# Designing a minibinder against a Brevundimonas putative intracellular protease/amidase

Target sequence: MKAQAAKKTPYRNRFQRVPTRARIGLAMRRDMNFGPLGDVEPMIQAGGLSIAPISTGDASLHVNGVTVLPTAKAGDLESGDLKALVVPGGHSDEAGDKAVRELVDMARSKGLPVIAFGEGVVHATRAAGANPSDYVDAPAVVTDGDVVTMLADRDALSAATARIG

Starting binder: MIVRYVAERIGEGIYSVYNADSDSAPDIEVRVEDPPENAALVYALLFFGREARVVRKERRGDFLYVELEPVDD

Modelled complex:
């Protein structure tokens, strides 16, 4: 058996797409980031979830000749096609911030959790009726109704994503 | 550390990107200027938080397998 394991694992079903699972929405923002908890994808995938970007007025995120396309929309939170909302760190103009707030409000109205990182923490905490200044040093938070939980490390984030799936 | 992705061509310049070792894929689609492995590099930057370099790639039809290594500071 030559080096087949390394080369063959991703091509075992090379004519068959790996399926998407339960989707969670990701509000696209300029300079999108997840701060010190930066390797979010493996934790979301371990929860059996699939990220689906939502436009917030900037229809796409462009980095190094690659444009990330939206695959979901606000209506998908309303319909239950999305199981949560993620608000990353990053920047928005006034219209984009309004779009983010509307997404957060929609997720909350449907009883969906909001996971927020960096600058996004302000949106989630304010919407939950909490004082954002109490969370100024939080790498991330998750909301469940009006309950805000600080996600101080990767284990906390992983636990929060596991509860969604 | 090597991180492994697949970029699957689903249209003209449009790729679906997913972790090669996962049994579920994100619902992420990207438009890519050449070369197509940039799909994996940008995915790693955005969701792994790291710049990376391609250390190996292999194309089989519409599937591009890419092995990435993070760039040291």
């Amino acid at each position: 058996m030559k080096a087949q394991a390394a080369k063959k694992t991703p091509y075992r079903n090379r004519f068959q797409r790996v399926p998407t699972r339960a989707r969670i929405g990701l509000a696209m923002r300029r300079d999108m980031n997840f701060g010190p908890l930066g390797d979010v994808e493996p934790m979301i995938q371990a929860g059996g979830l699939s990220i689906a970007p939502i436009s917030t007025g900037d229809a796409s995120l462009h980095v190094n000749g690659v444009t990330v396309l939206p695959t979901a929309k606000a209506g998908d939170l309303e319909s239950g096609d999305l199981k949560a909302l993620v608000v990353p760190g990053g920047h928005s103009d006034e219209a984009g911030d309004k779009a983010v707030r509307e997404l957060v409000d929609m997720a909350r109205s449907k009883g969906l959790p909001v996971i927020a990182f960096g600058e996004g923490v302000v949106h989630a905490t304010r919407a939950a009726g909490a004082n954002p200044s109490d969370y100024v040093d939080a790498p991330a938070v998750v909301t469940d109704g009006d309950v805000v939980t600080m996600l101080a490390d990767r284990d906390a984030l992983s636990a929060a994503t596991a509860r969604i799936g | 550390m090597i991180v492994r992705y697949v970029a699957e061509r689903i249209g003209e310049g449009i790729y679906s990107v997913y972790n090669a070792d996962s049994d579920s894929a994100p619902d992420i689609e990207v438009r890519v200027e050449d070369p197509p492995e940039n799909a994996a590099l940008v995915y790693a930057l955005l969701f792994f938080g790291r710049e990376a370099r391609v250390v190996r790639k292999e194309r089989r039809g519409d599937f591009l397998y890419v092995e990435l290594e993070p760039v040291d500071d």

Nothing here was measured: every structure and every effect on binding is a computed prediction.

## The binder's third strand

The first variant was p.Tyr5Trp + p.Glu29Asp + p.Arg31Gln. Binder Tyr5 grazed target Glu41, while binder Glu29 and Arg31 made backbone hydrogen bonds with target Leu69 and Thr67, respectively. With these swaps, predicted affinity fell sharply. No reliable pose emerged, so no single swap could be blamed.

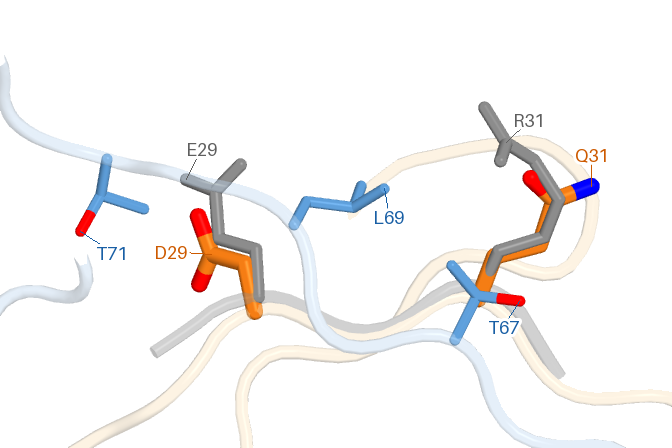
The p.Glu29Asp and p.Arg31Gln swaps, overlaid on the earlier pose near target Thr67, Leu69 and Thr71, with old side chains gray, new ones orange and target residues blue. Each close-up shows one of several predicted models, with close polar atoms joined by dashes; some don't hold up in repeat predictions, and the text doesn't count them.

In p.Val30Ile + p.Asn38Tyr, binder Val30 had rested on target Val66, Thr67 and Val68, and helix residue Asn38 had brushed target Asn64 and Val66. The predicted effect was a looser hold. Tyr38 lay against target Val66, but Ile30 hardly reached the target, and the shifted binder lost backbone bonds to target Thr67 and Leu69. Extra bulk at either position may have pried the paired strands apart.

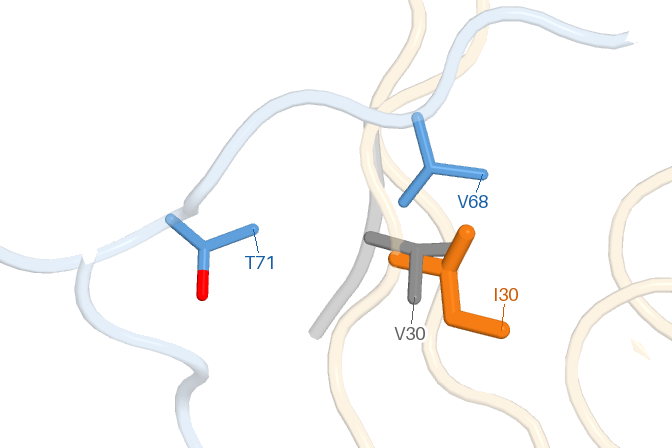
The p.Val30Ile swap near target Val68 and Thr71, with the old binder overlaid on the new pose.

Next, p.Glu29Thr shortened a binder side chain that leaned on target Thr71. Following this swap, the target was predicted to be bound worse than by the parent, still the starting design. The pose moved, and Thr29 kept the backbone bond but leaned on target Leu69 instead. Threonine generally suits strands, so the cost may have come from the repositioning.

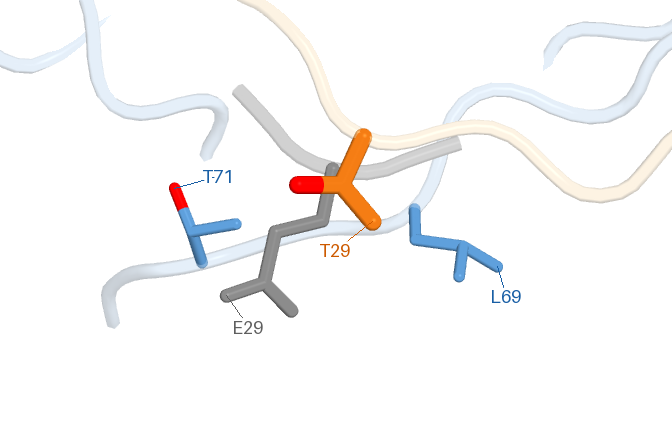
The p.Glu29Thr swap beside target Leu69 and Thr71.

## The loop leading into the strand

The variant p.Ala25Pro + p.Pro26Phe + p.Asp27Ala altered a binder loop in which Ala25 hydrogen-bonded to target Pro19 and Ser50, Pro26 skimmed target Ser50 and Ile51, and Asp27 paired with the backbone of target Ile51. Judged against the parent, its modelled hold was far looser. Phe26 spread over target Glu41, Ile44, Gln45 and Ile51, but Pro25 lost the alanine's hydrogen bonds, and contacts with target Val66 and Leu69 broke. The remodelled loop seemed to gain its contacts at the strand's expense.

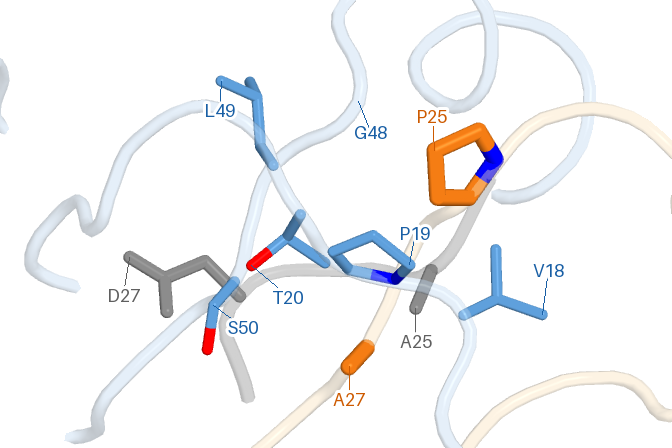
The p.Ala25Pro and p.Asp27Ala swaps near target Pro19, Leu49 and Ser50, with the old binder overlaid on the new pose.

With p.Ser24Tyr, a ring replaced a small binder side chain that touched target Arg21. This variant was expected to bind more strongly and became the parent. Tyr24 kept that contact and added target Gly48, although binder Ser22 lost its hydrogen bond to target Gln45. Glycine leaves the backbone exposed, plausibly offering a flat surface for the ring.

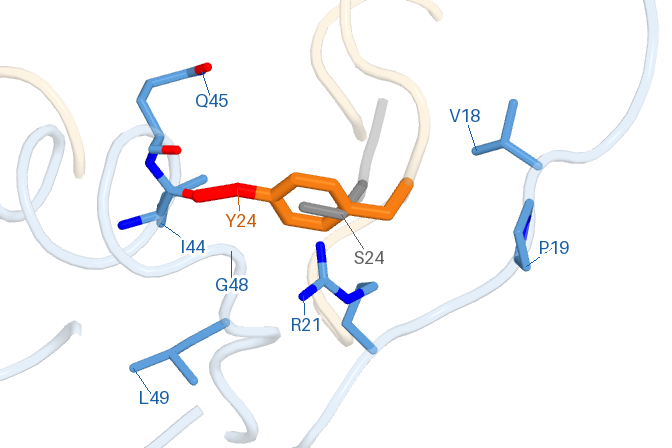
The p.Ser24Tyr swap among target Arg21, Gln45 and Gly48.

Then p.Tyr24Ser + p.Glu29Ser + p.Phe63Val trimmed binder side chains that touched, in order, target Arg21 and Gly48, Thr71, and Phe15 and Gln16. Affinity was predicted to drop steeply. In the shifted pose, Ser24 made only glancing contact, Ser29 turned to target Leu69, and Val63 had no steady partner. Lost packing was a likely cause, though its share at each position was unclear.

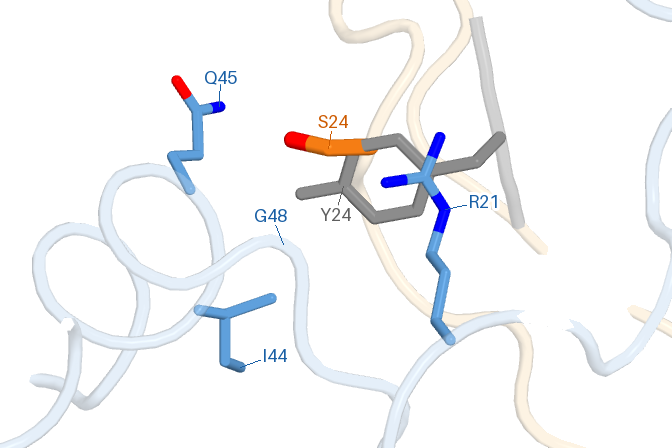
The p.Tyr24Ser swap near target Arg21, Gln45 and Gly48, with the old binder overlaid on the new pose.

The pair p.Ile14Lys + p.Asp27Ser changed binder Ile14, which sat against target Leu69, and Asp27, which in this parent formed a salt bridge with target Arg23 and hydrogen bonds with target Thr71. The computed hold was much looser. Lys14 moved to target Thr71 and Ser27 bonded to target Ser50 and Ile51. Binder Glu29 took over the salt bridge but abandoned its backbone bond to target Leu69, suggesting that the strand had slipped out of register.

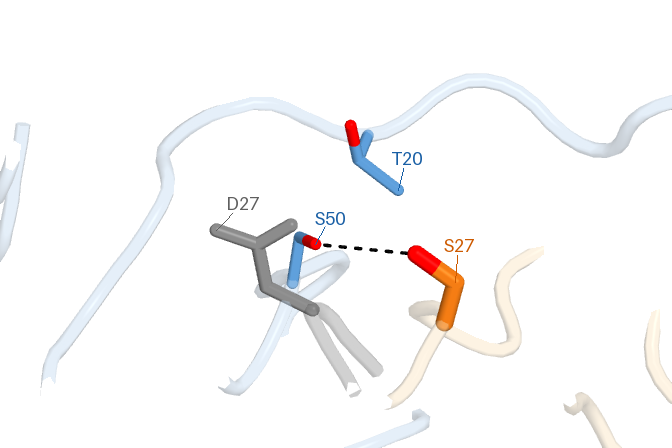
The p.Asp27Ser swap near target Thr20 and Ser50, with the old binder overlaid on the new pose.

## The strand's far end, the helix and the loop

The swap p.Glu33Asp shortened a binder residue that touched target Gly65 and bonded to its backbone. Afterwards, the target was predicted to be bound about as well as by the parent, which was retained. Asp33 made the same contacts, probably because a backbone bond depends little on side-chain length.

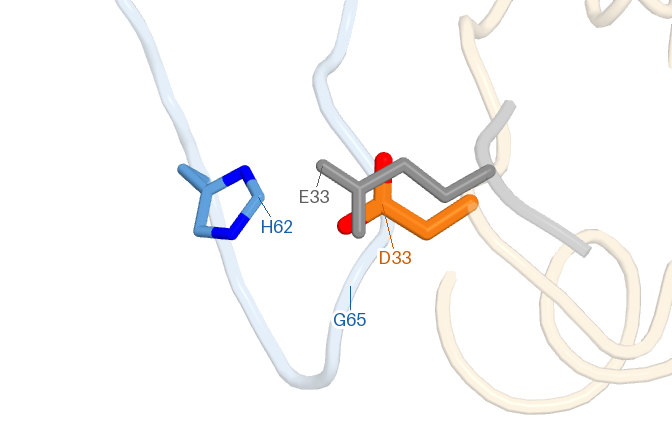
The p.Glu33Asp swap near target His62 and Gly65.

In p.Val42His + p.Arg60Leu, binder Val42 had nestled against target Val63 and Val66, and Arg60 against target Phe15. Relative to the parent, the predicted hold was far looser. Both new residues kept those partners, and His42 added a hydrogen bond to the backbone of target Asn64, but contacts farther along the binder's helix rearranged. A larger, polar ring may have suited the valine patch poorly, although it was not tested alone.

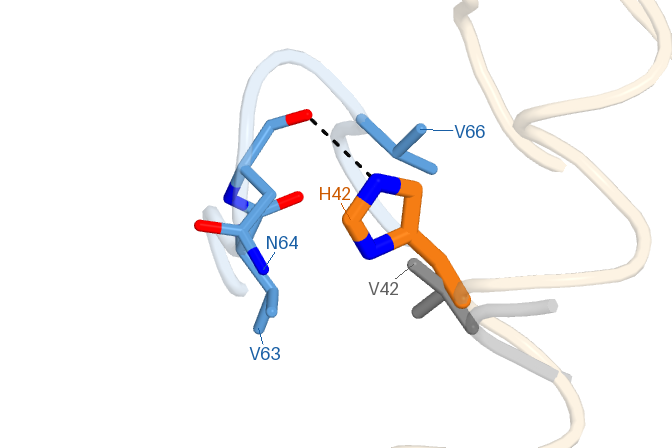
The p.Val42His swap beside target Val63, Asn64 and Val66.

The variant p.Asp23Asn + p.Asp27Asn + p.Arg60Lys changed binder Asp23, which grazed target Val18 and Pro19, along with the Asp27 that bridged to target Arg23 and the Arg60 that touched target Phe15. It was expected to bind more weakly than the parent. Asn23 remained peripheral and Lys60 kept its partner, while Asn27 paired with the backbone of target Leu49 and Ile51. A neutral amide cannot form a salt bridge, which may explain part of the loss.

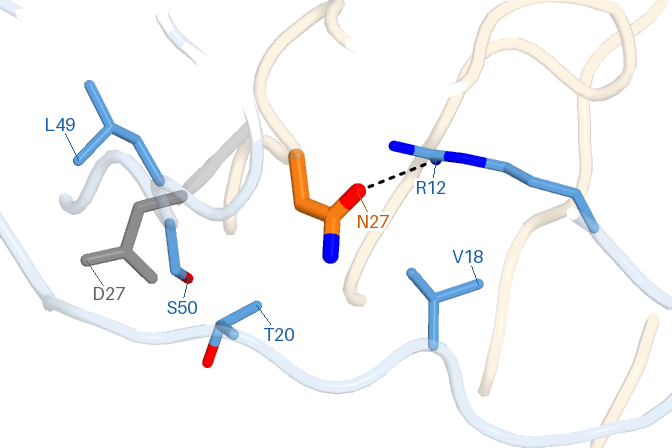
The p.Asp27Asn swap near target Thr20, Leu49 and Ser50, with the old binder overlaid on the new pose.

Next came p.Glu29Met + p.Val42Pro + p.Glu58Asp, at binder positions touching, in order, target Leu69 and Thr71, Val63 and Val66, and, faintly, Phe15. Predicted affinity decreased greatly. Met29 and Pro42 kept the old partners and Asp58 bonded to target Tyr11, yet the pose shifted. Proline lacks the amide hydrogen that helices use, so a distorted binder helix was one possible cause.

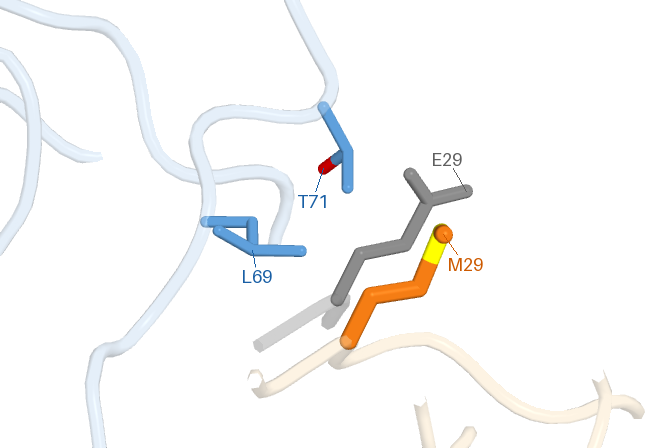
The p.Glu29Met swap beside target Leu69 and Thr71.

The single swap p.Val32Arg replaced a binder strand residue lying on target Val66. The modelled effect was a much looser hold. Arg32 still reached that valine, but binder Ile14 lost target Leu69 and binder Leu46 lost target Val63. A long, charged side chain probably fitted badly in this hydrophobic spot and disturbed the surrounding packing.

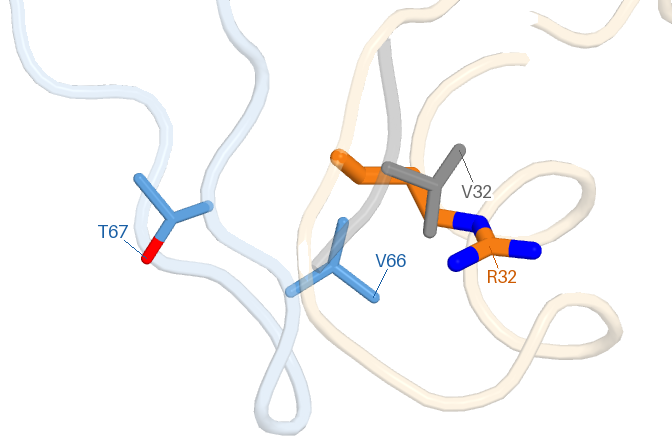
The p.Val32Arg swap near target Val66 and Thr67, with the old binder overlaid on the new pose.

With p.Ala39Ile, a binder helix residue that just brushed target Val66 grew larger. The target was then predicted to be bound far worse than by the parent. Ile39 made no closer contact, while binder Ile14 and Arg31 lost their packing on target Leu69. The contacts gave no direct explanation, though crowding within the binder was possible.

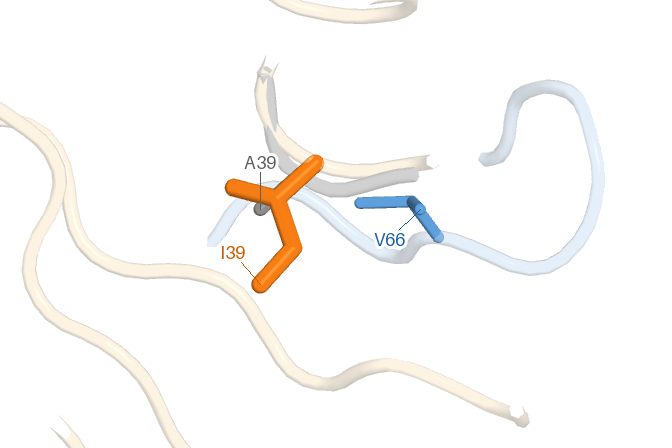
The p.Ala39Ile swap near target Val66.

On its own, p.Ala25Pro replaced the binder alanine bonded to target Pro19 and Ser50. Judged against the parent, the computed hold was looser. Pro25 bonded through its backbone to target Arg21 instead, the pose shifted, and binder Phe47 left target Leu26 and Met32. In this setting, the stiffer loop may have pulled the helix off its seat.

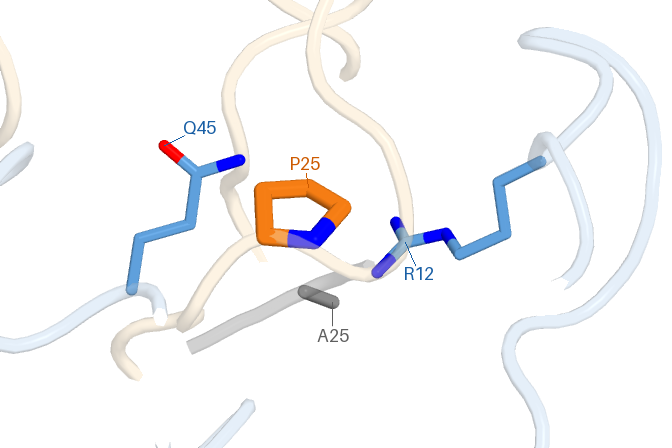
The p.Ala25Pro swap near target Arg12 and Gln45, with the old binder overlaid on the new pose.

## Where loop, helix and strand meet the target

In p.Pro26Asn + p.Phe48Gln, binder Pro26 had skimmed target Thr20, Ser50 and Ile51, and Phe48 had pressed on target Glu41 and Ile44. The variant was expected to bind more strongly and became the parent. Asn26 hydrogen-bonded to the backbone of target Ile51, Gln48 touched target Asp39, and both Gln48 and binder Tyr43 bonded to target Glu41. Hydrogen-bond donors plausibly suited the exposed backbone and acidic patch, though the two swaps could not be credited separately.

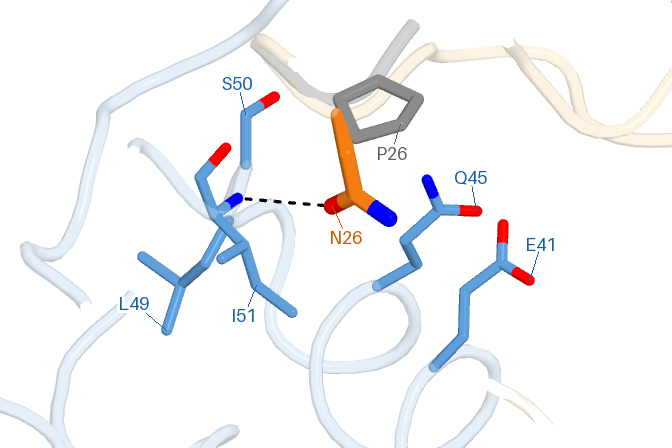
The p.Pro26Asn swap near target Gln45, Ser50 and Ile51.

The variant p.Ala25Pro + p.Glu29Thr + p.Asp73Glu revisited binder Ala25, on target Val18, Pro19 and Ser50, and Glu29, on target Leu69 and Thr71; Asp73 had no steady partner. Predicted affinity increased, making this the parent. Pro25 kept the bond to target Ser50, Thr29 kept its backbone bond and packed on target Leu69, and Glu73 made no lasting contact.

The contacts did not explain the gain, and the first two swaps had each been unfavorable alone in earlier parents. Perhaps replacing Pro26 had let the loop accommodate proline at position 25.

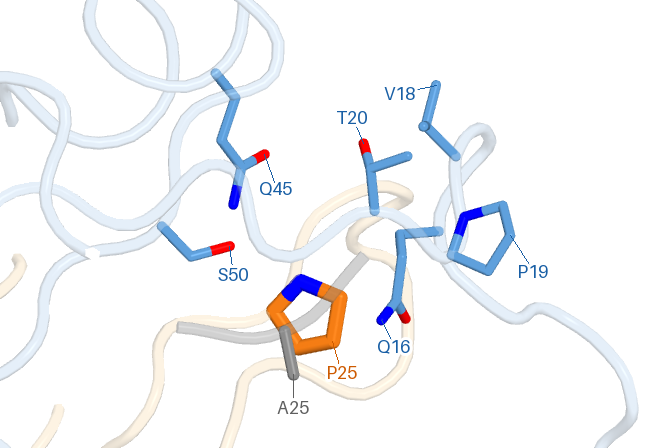
The p.Ala25Pro swap near target Val18, Pro19 and Ser50.

The swap p.Arg31Phe changed a binder residue that paired with the backbone of target Thr67 and lay across target Leu69. The predicted hold was far looser. Phe31 kept both contacts, and only the packing of binder Val30 on target Thr67 disappeared, leaving the size of the drop unexplained.

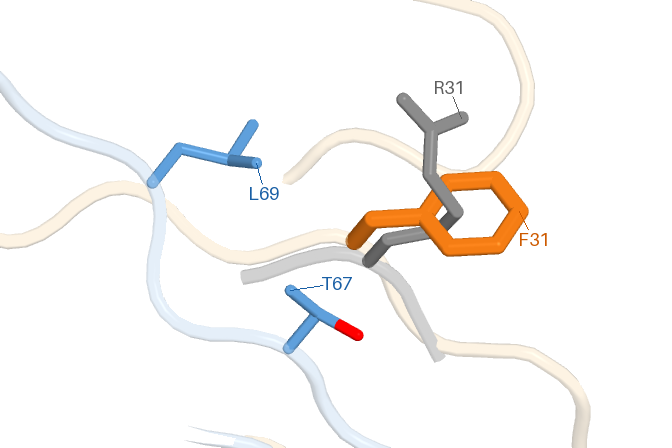
The p.Arg31Phe swap beside target Thr67 and Leu69.

## The whole interface

The best design, predicted to bind far better than the start, carried p.Ser24Tyr + p.Ala25Pro + p.Pro26Asn + p.Glu29Thr + p.Phe48Gln + p.Asp73Glu.

Final binder: MIVRYVAERIGEGIYSVYNADSDYPNDITVRVEDPPENAALVYALLFQGREARVVRKERRGDFLYVELEPVDE

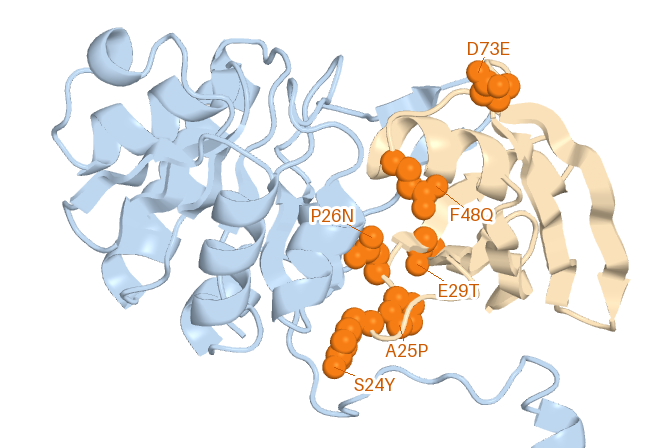
The final complex, with the target pale blue, the binder pale orange and side chains that differ from the start as orange spheres.

The predictions favored a binder whose residues 29, 31 and 33 paired through the backbone with target Leu69, Thr67 and Gly65. Around that pairing, they favored compact side chains near target Val66: valine at binder positions 30, 32 and 42, and alanine at 39. Binder Ile14 and Arg31 covered target Leu69, while binder Leu46 and Phe47 supplied hydrophobic packing on target Leu61, Val63, Leu26 and Met32.

In the binder's loop, the models favored tyrosine at 24 against target Gly48 and aspartate at 27 facing target Arg23. They also favored the amide pair Asn26 and Gln48, bonding to target Ile51 and Glu41. Binder Pro25 and Thr29 were favorable only together, alongside Glu73 and after that pair was in place, whereas position 33 accepted either acidic residue.

The predictions argued against bulk or charge near target Val66, phenylalanine at binder position 31, and combinations that removed the charge at 27. Above all, they disfavored new contacts gained at the cost of the strand pairing.